# Nanobody variants against a Pedobacter ACT domain-containing protein

Target, an ACT domain-containing protein from Pedobacter (possibly a single domain of it): MSRYITIISTIIESGSDTGLIALAAAGLQDISEWSIDLEDCDKVIRIVSAKDISNEFCEKLALFGIKASVMQIFDDRYHLM

Starting binder, a 120-residue nanobody (VHH): QVQLQESGGGLVQPGGSLRLSCAASGSIDSRSPMGWYRQTPGNQRELVATIIGDDLTDYADSLKGRFTISRENAENTVYLQMNSLKPEDTAIYYCKYMKMLSEYRARAYWGQGTQVTVSS

Backbone model:
């Protein structure tokens, strides 16, 4: 079964936008887990999903006013994409 | 572990209304998103609505105005009010809980689903 890990950088205030990130992730059925490193200057989000959802997630964040870009995508079958 | 139980589904005529409930076993943090998805045979689940707390919501564009998600702050229960139902709303409706494991991590849990059938 495919498992994707997507690494996304964001531009957010400290913890104030994490509710919107949680809302965006909850709106995508394929996301099973996510985490955010608020100590990183890029506020990196790590997403675990069944499909490559990188574009959909970034588009959802943009609708919420959060600028984000994909840093890396790993597919367990193919390592680094 | 978190278990989710949907209720309130059933058979309804076009133009009718239903209210779905999703109750959780155990503790639910009001800051953890909850929501509803629906699925027809042969298709992927699609978003209906999600909510954080009692007021931060996201809806599928096509369902705005007919469906309303709600949640009381101290409740372990989320609701979906469905008005002006159409035959294309016929589906299994699933509750989803994106439990915040910490301020920085979350994990998804799903209910078993409740059938909504809109038919004459």

The site spans a helix, a loop and a strand of the target. The binder's CDR1 and CDR2 cover the helix from Gly19 to Gly27, with CDR2 also reaching target Lys60 and Phe64. The framework meets the loop around target Gln29, and CDR3 pairs backbone to backbone with the target strand from Ser32 to Ile36. Numbering is sequential along each chain rather than by an antibody scheme.

All structures and binding changes here are computed by a structure prediction model, not measured. Each variant mutates the working design, the best binder up to that point, and is compared with it.

## D58F

D58F is predicted to weaken binding. In CDR2, Asp58 forms a salt bridge with target Lys60 and lies against target Leu23 and Phe64. Phenylalanine could suit those hydrophobic neighbors but cannot pair with the lysine. The variant has no reliable pose, so lost charge pairing is only a plausible cause. Asp58 stays.

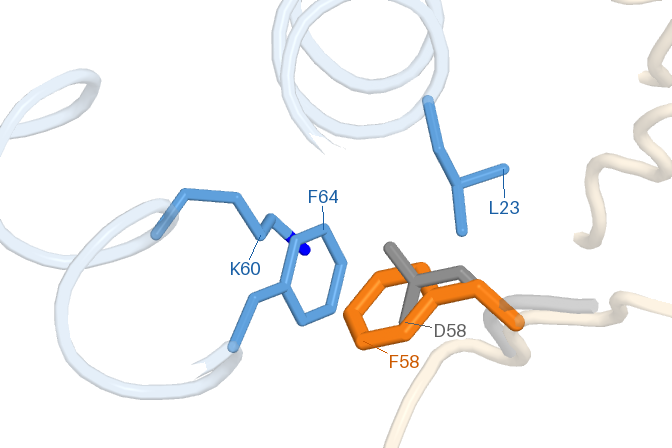
D58F laid onto the earlier design's pose near target Leu23, Lys60 and Phe64, with the old side chain gray, the new one orange and target residues blue. In every panel, a dashed line is a polar contact in that particular model; only those that persist from model to model count as bonds in the text.

## T50L

T50L is computed to be strongly favorable. In CDR2, Thr50 touches only target Ala26, whereas leucine spans Ala26 and Leu23. The longer, nonpolar side chain probably covers this hydrophobic helix face better. Binder Lys96 also gains contact with Ala26, although binder Leu47 leaves target Gly27 and binder Ile52 leaves target Ala22 and Leu23. Leu50 enters the working design.

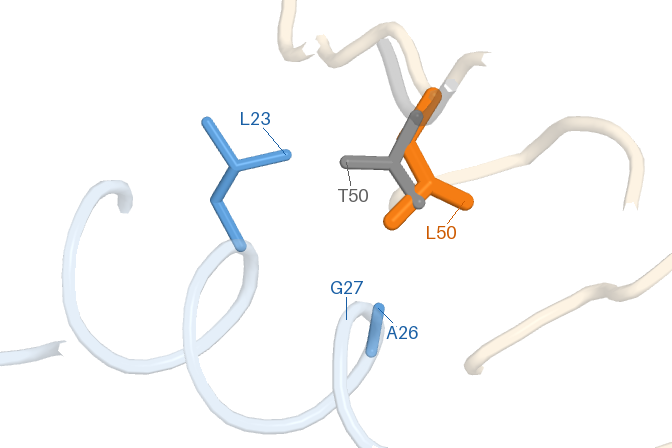
T50L beside target Leu23, Ala26 and Gly27.

## Y104Q/R107S/A108F

Together, Y104Q/R107S/A108F are predicted to weaken binding sharply. Beforehand, binder Tyr104 and Ala108 make backbone hydrogen bonds to target Ile36 and Ser32, and binder Arg107 forms a salt bridge with target Glu33. Serine removes that charge, and phenylalanine may crowd the paired strands. The model cannot place this variant with confidence, and no single mutation can be blamed. None is kept.

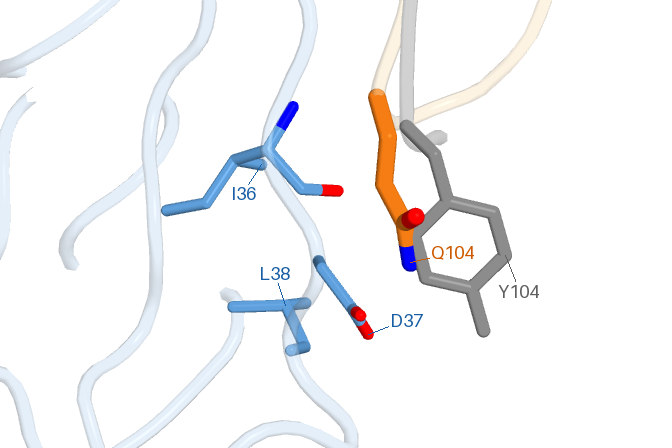
Y104Q near target Ile36, Asp37 and Leu38.

## Y104I

Y104I leaves predicted binding essentially unchanged. Isoleucine preserves this CDR3 position's backbone hydrogen bond to target Ile36 and its contact with target Leu38, while adding packing against Ile36. The aromatic ring therefore appears dispensable, but the working design retains Tyr104.

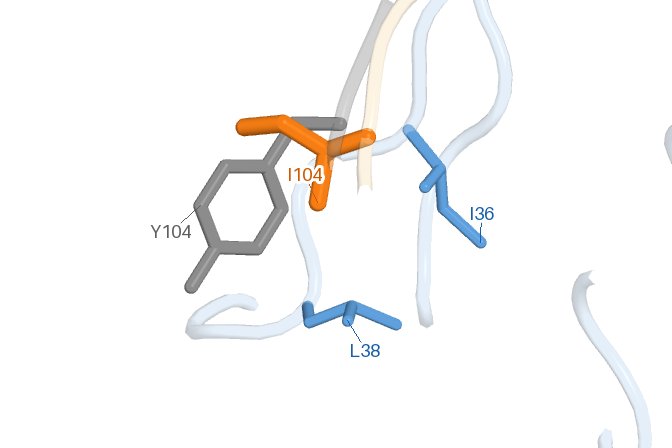
Y104I beside target Ile36 and Leu38.

## P33D/Y104E/R107Y

The combination P33D/Y104E/R107Y is computed to be highly unfavorable. It puts acids where binder Pro33, in CDR1, meets target Ala22 and Ala26 and where Tyr104 meets target Leu38. It also removes the arginine paired with target Glu33. Adding negative charge against nonpolar patches of an acidic target could be costly, but no dependable pose emerges to test that idea. The variant is dropped.

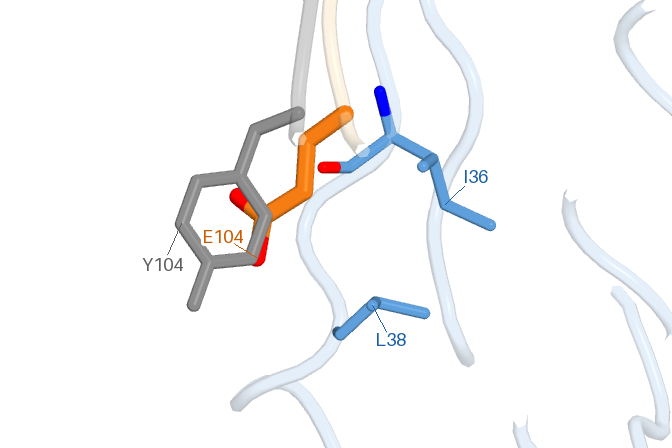
Y104E near target Ile36 and Leu38.

## P33G/I52Q/D58S

A large loss of binding is predicted for P33G/I52Q/D58S. All three binder positions face the target's helices: Pro33 at Ala22 and Ala26, Ile52 at Gly19, and Asp58 at Leu23 and Lys60. The replacements give up ring rigidity, hydrophobic surface and charge, respectively. The resulting pose is uncertain and the effects cannot be separated, so the working design stands.

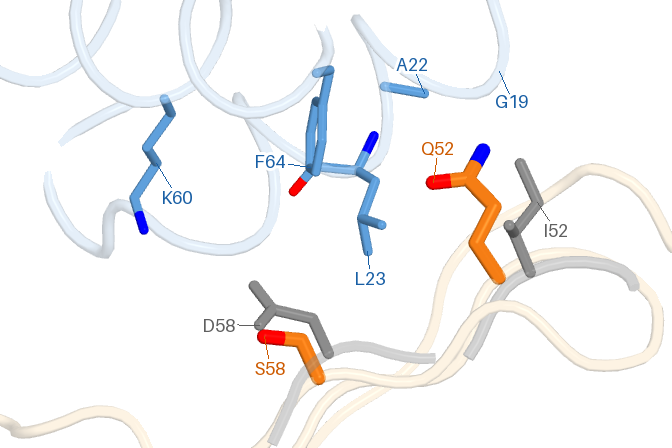
I52Q and D58S near target Gly19, Ala22, Leu23, Lys60 and Phe64.

## Y104L

Y104L is computed to be unfavorable. Like tyrosine, leucine makes the backbone hydrogen bond to target Ile36 and rests on target Leu38, so the contacts do not explain the decline. One possibility is that leucine favors an extended strand less than tyrosine or isoleucine does. It is not adopted.

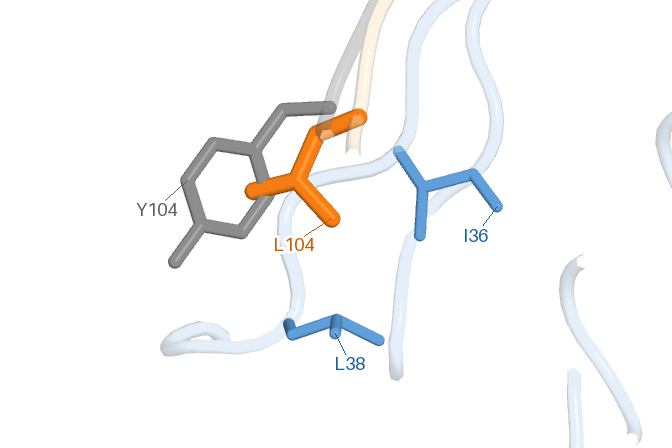
Y104L beside target Ile36 and Leu38.

## T57S

T57S is computed to be about neutral. Binder Thr57 in CDR2 only grazes target Leu23, and serine makes no persistent contact. The lost methyl group seems to contribute little at this edge of the interface. Thr57 remains.

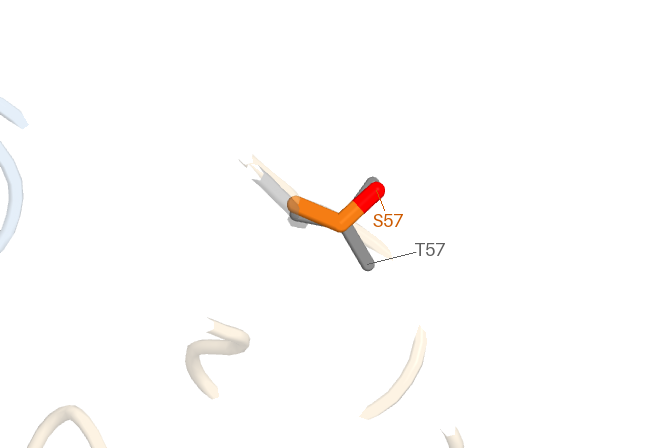
T57S, with no target residue close enough to be drawn.

## A106Q

A106Q is predicted to strengthen binding. In CDR3, Ala106 already lies against target Trp34 and pairs with its backbone. Glutamine keeps both interactions and adds a hydrogen bond to Trp34, a likely source of the gain.

Other contacts shift too. Binder Arg105 gains a salt bridge with target Glu33, while binder Ile52 and Tyr104 regain packing on target Leu23 and Ile36, respectively. Binder Met98 and Met100 both leave Trp34, and Met98 also leaves target Ala25. Gln106 is carried forward alongside Leu50.

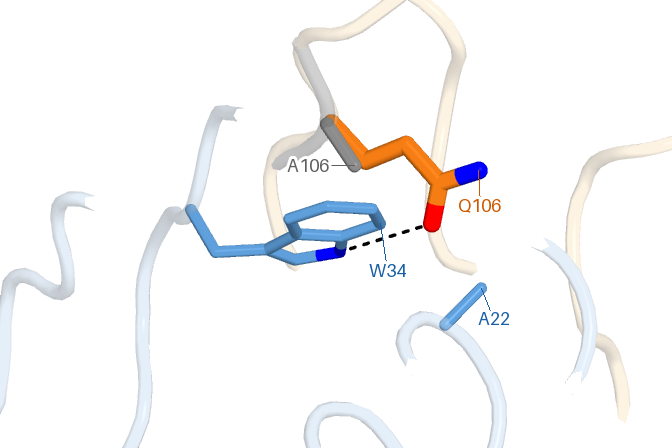
A106Q beside target Ala22 and Trp34.

## L56W

L56W is predicted to weaken binding greatly. Leu56 in CDR2 fits against target Leu20 and Leu23. Tryptophan is also hydrophobic, but its broad, rigid ring may be too large for that spot. With no trustworthy pose, crowding remains an inference. Leu56 is retained.

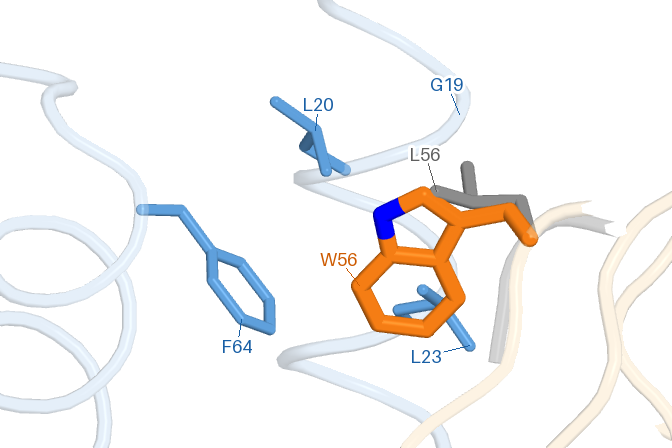
L56W laid onto the earlier design's pose near target Gly19, Leu20, Leu23 and Phe64.

## Y104G

The computed effect of Y104G is strongly unfavorable. Glycine loses tyrosine's backbone hydrogen bond to target Ile36 and its packing on Ile36 and Leu38, and merely brushes target Trp34 and Ser35. Farther away, binder Tyr37 loses its bond to the target Gln29 backbone, and binder Leu56 shifts from target Leu20 to Gly19. A side chain at 104 probably helps hold the backbone in position for pairing. Glycine is rejected.

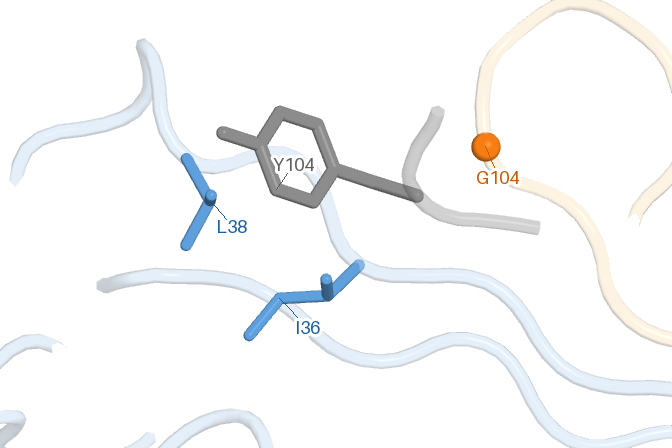
Y104G near target Ile36 and Leu38.

## L50T/Y104N/Q106A

L50T/Y104N/Q106A is computed to be very unfavorable and has no well-determined pose. It reverses both adopted mutations, which had supplied packing on target Leu23 and the added hydrogen bond to target Trp34. It also puts a polar amide at the position facing target Ile36 and Leu38. The reversions could account for much of the loss, leaving asparagine's own effect unknown. The working design is unchanged.

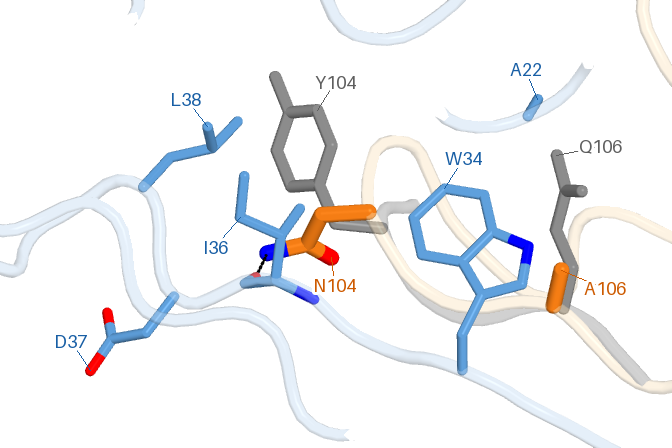
Y104N and Q106A near target Ala22, Trp34, Ile36, Asp37 and Leu38.

## P33S

With P33S, predicted binding weakens markedly. Binder Pro33 sits against target Ala22 and Ala26, whereas serine makes only glancing contact with Ala26. Binder Leu56 also loses target Leu20. Proline's compact, nonpolar ring probably both fits over the small alanines and steadies CDR1, and it stays.

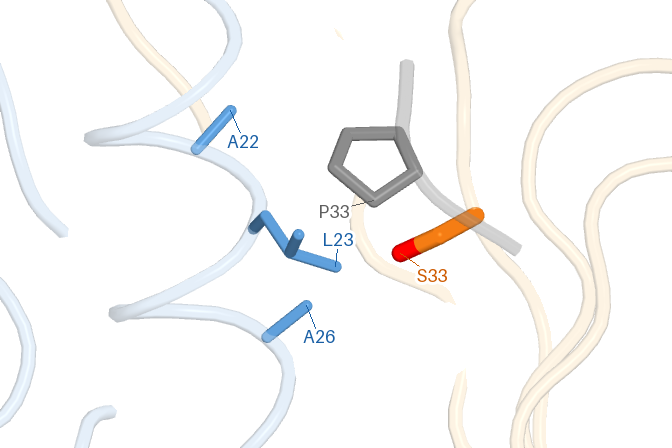
P33S near target Ala22, Leu23 and Ala26.

## D58W

D58W is predicted to weaken binding severely. Tryptophan replaces the aspartate that touches target Leu23 and pairs with target Lys60, and the model finds no convincing placement. As with phenylalanine, added hydrophobic surface seems a poor trade for the salt bridge, though bulk may also contribute. Asp58 is kept.

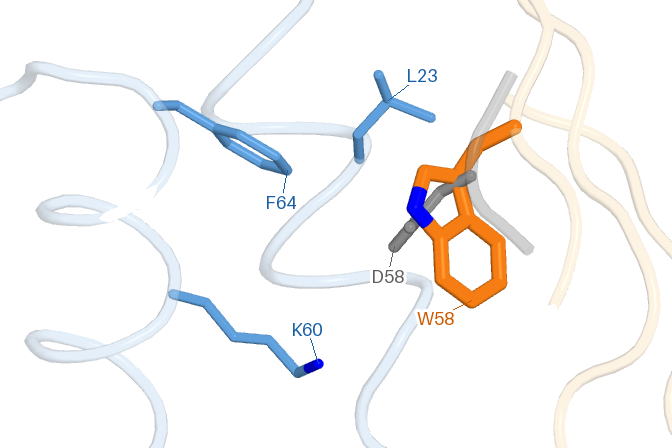
D58W near target Leu23, Lys60 and Phe64.

## K96Y

K96Y is computed to be highly unfavorable. At the base of CDR3, Lys96 hydrogen bonds to the backbone of target Ala26 and Leu28, where the helix ends and carbonyls can accept an ammonium group. Tyrosine still touches Ala26 but loses these bonds.

Binder Tyr37 also loses its bond to target Gln29, and binder Tyr104 loses its bond to target Ile36 and contact with Leu38. Packing returns between binder Leu47 and target Gly27, and between binder Met98 and Met100 and target Trp34, but apparently cannot compensate. Lys96 remains.

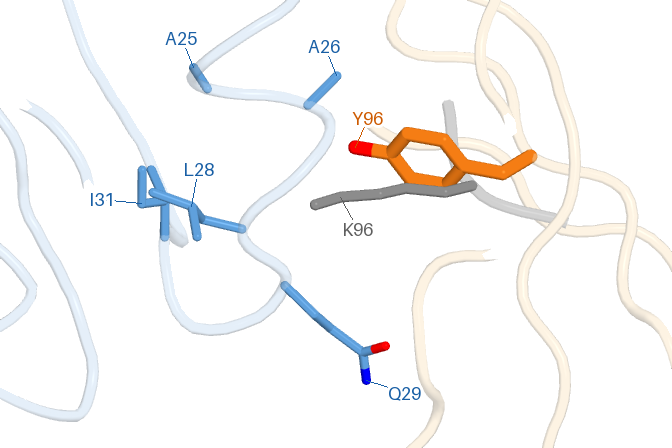
K96Y near target Ala25, Ala26, Leu28, Gln29 and Ile31.

## R107Y

On its own, R107Y is predicted to weaken binding substantially. Arg107 in CDR3 lies along target Glu33 and forms a salt bridge with it, which neutral tyrosine cannot reproduce. The variant's pose is unreliable, but charge loss also fits both earlier combinations that removed this arginine. Arg107 stays.

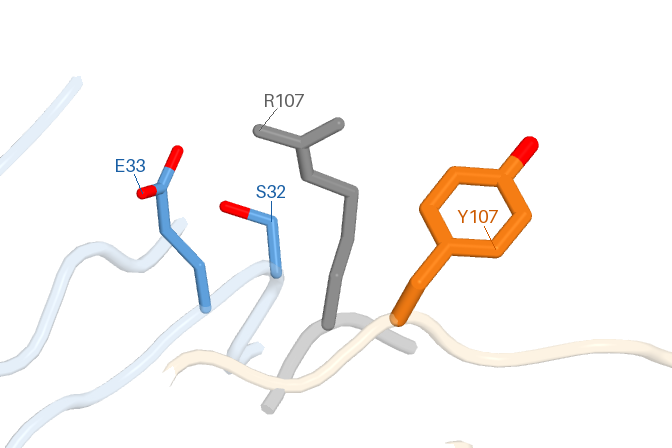
R107Y near target Ser32 and Glu33.

## L50E

L50E carries a large computed penalty. It puts a carboxylate where binder Leu50 covers target Leu23 and Ala26, and no credible pose results. Burying charge on this patch is probably costly, even with target Lys60 in the vicinity. That reading agrees with leucine's advantage over threonine, and Leu50 is retained.

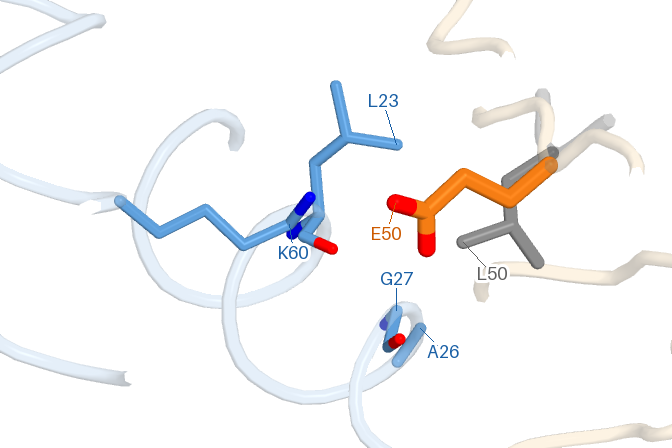
L50E near target Leu23, Ala26, Gly27 and Lys60.

## I51K/I52L/Y104T

I51K/I52L/Y104T is predicted to strengthen binding. In CDR2, position 51 has no lasting target contact as either isoleucine or lysine. Leu52 keeps target Gly19 but gives up Ile52's contacts with Ala22 and Leu23, while binder Pro33 picks up Leu23. In CDR3, Thr104 preserves the backbone bond to target Ile36 and the packing on Ile36 and Leu38.

Threonine, like isoleucine, is beta-branched and suits a strand. However, the contacts offer no clear reason for the gain, and no mutation can be credited separately. All three join the working design.

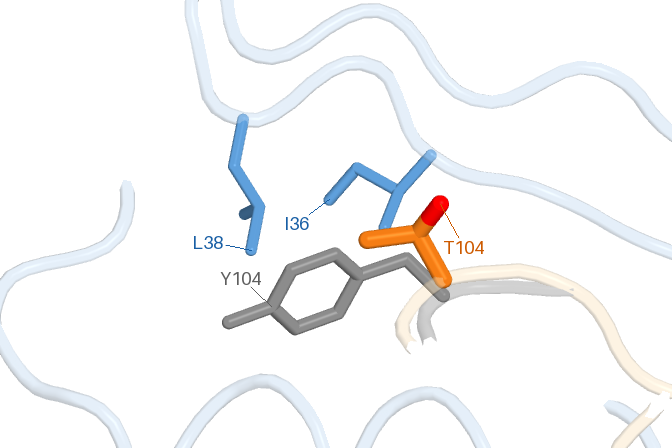
Y104T beside target Ile36 and Leu38.

## P33R/L52T/T104H

P33R/L52T/T104H is computed to be strongly unfavorable. A long, charged arginine replaces the proline against target Ala22, Leu23 and Ala26. A smaller, polar residue now occupies the position facing target Gly19, and histidine replaces the threonine paired with target Ile36. Losing Pro33 could be enough, given P33S, but the pose is uncertain and the mutations are confounded. None is adopted.

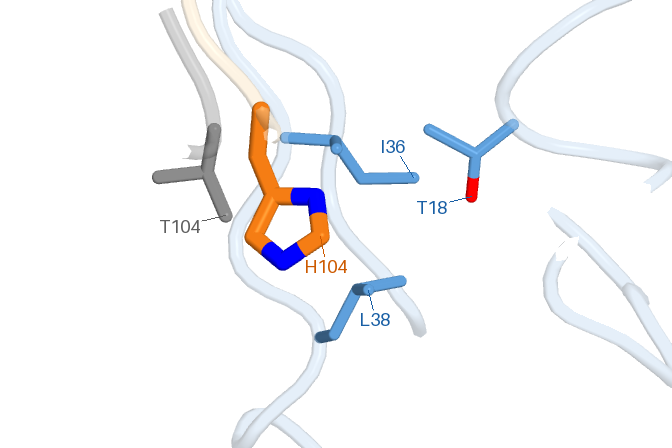
T104H near target Thr18, Ile36 and Leu38.

## The final design

The best design carries T50L/I51K/I52L/Y104T/A106Q. It is predicted to bind much more strongly than the starting nanobody, with a confidently modelled interface.

Final sequence: QVQLQESGGGLVQPGGSLRLSCAASGSIDSRSPMGWYRQTPGNQRELVALKLGDDLTDYADSLKGRFTISRENAENTVYLQMNSLKPEDTAIYYCKYMKMLSETRQRAYWGQGTQVTVSS

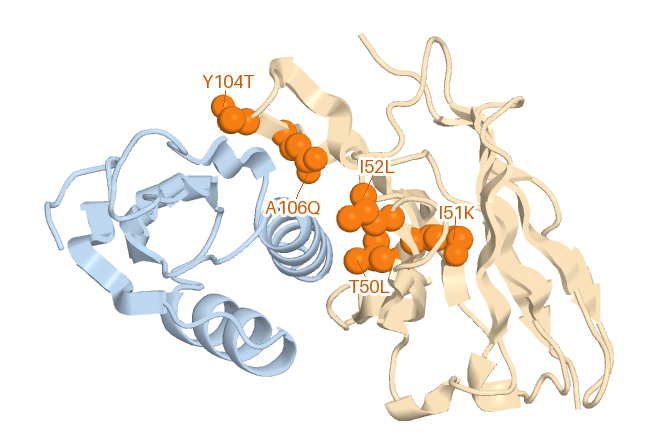
The whole final complex, with the target pale blue, the binder pale orange and side chains that differ from the start shown as orange spheres.

## What this target wants from a binder

Over the target helix bearing Ala22, Leu23 and Ala26, the predictions favor nonpolar side chains of modest size, especially binder Pro33 and Leu50. Binder Leu56 extends this cover to target Leu20, and Leu52 reaches target Gly19. Serine at 33, glutamate at 50 and tryptophan at 56 are best avoided.

At the helix end and the following loop, they favor binder Lys96 as a hydrogen-bond donor to the target backbone. Framework Tyr37, Arg45 and Trp110 also meet this loop around target Gln29, though their importance is untested.

Along the target strand, the predictions favor CDR3 backbone pairing through binder positions 104, 106 and 108, with glutamine at 106 adding a hydrogen bond to target Trp34. Position 104 appears to need a strand-friendly side chain. Tyrosine and isoleucine perform alike, and threonine is supported only in combination, while leucine is computed to be worse and glycine far worse.

Finally, the predictions favor complementary charges: binder Asp58 for target Lys60, and binder Arg107, accompanied by Arg105, for target Glu33. Every aromatic replacement tried for Asp58, Lys96 or Arg107 is predicted to weaken binding, so these positions are best kept charged.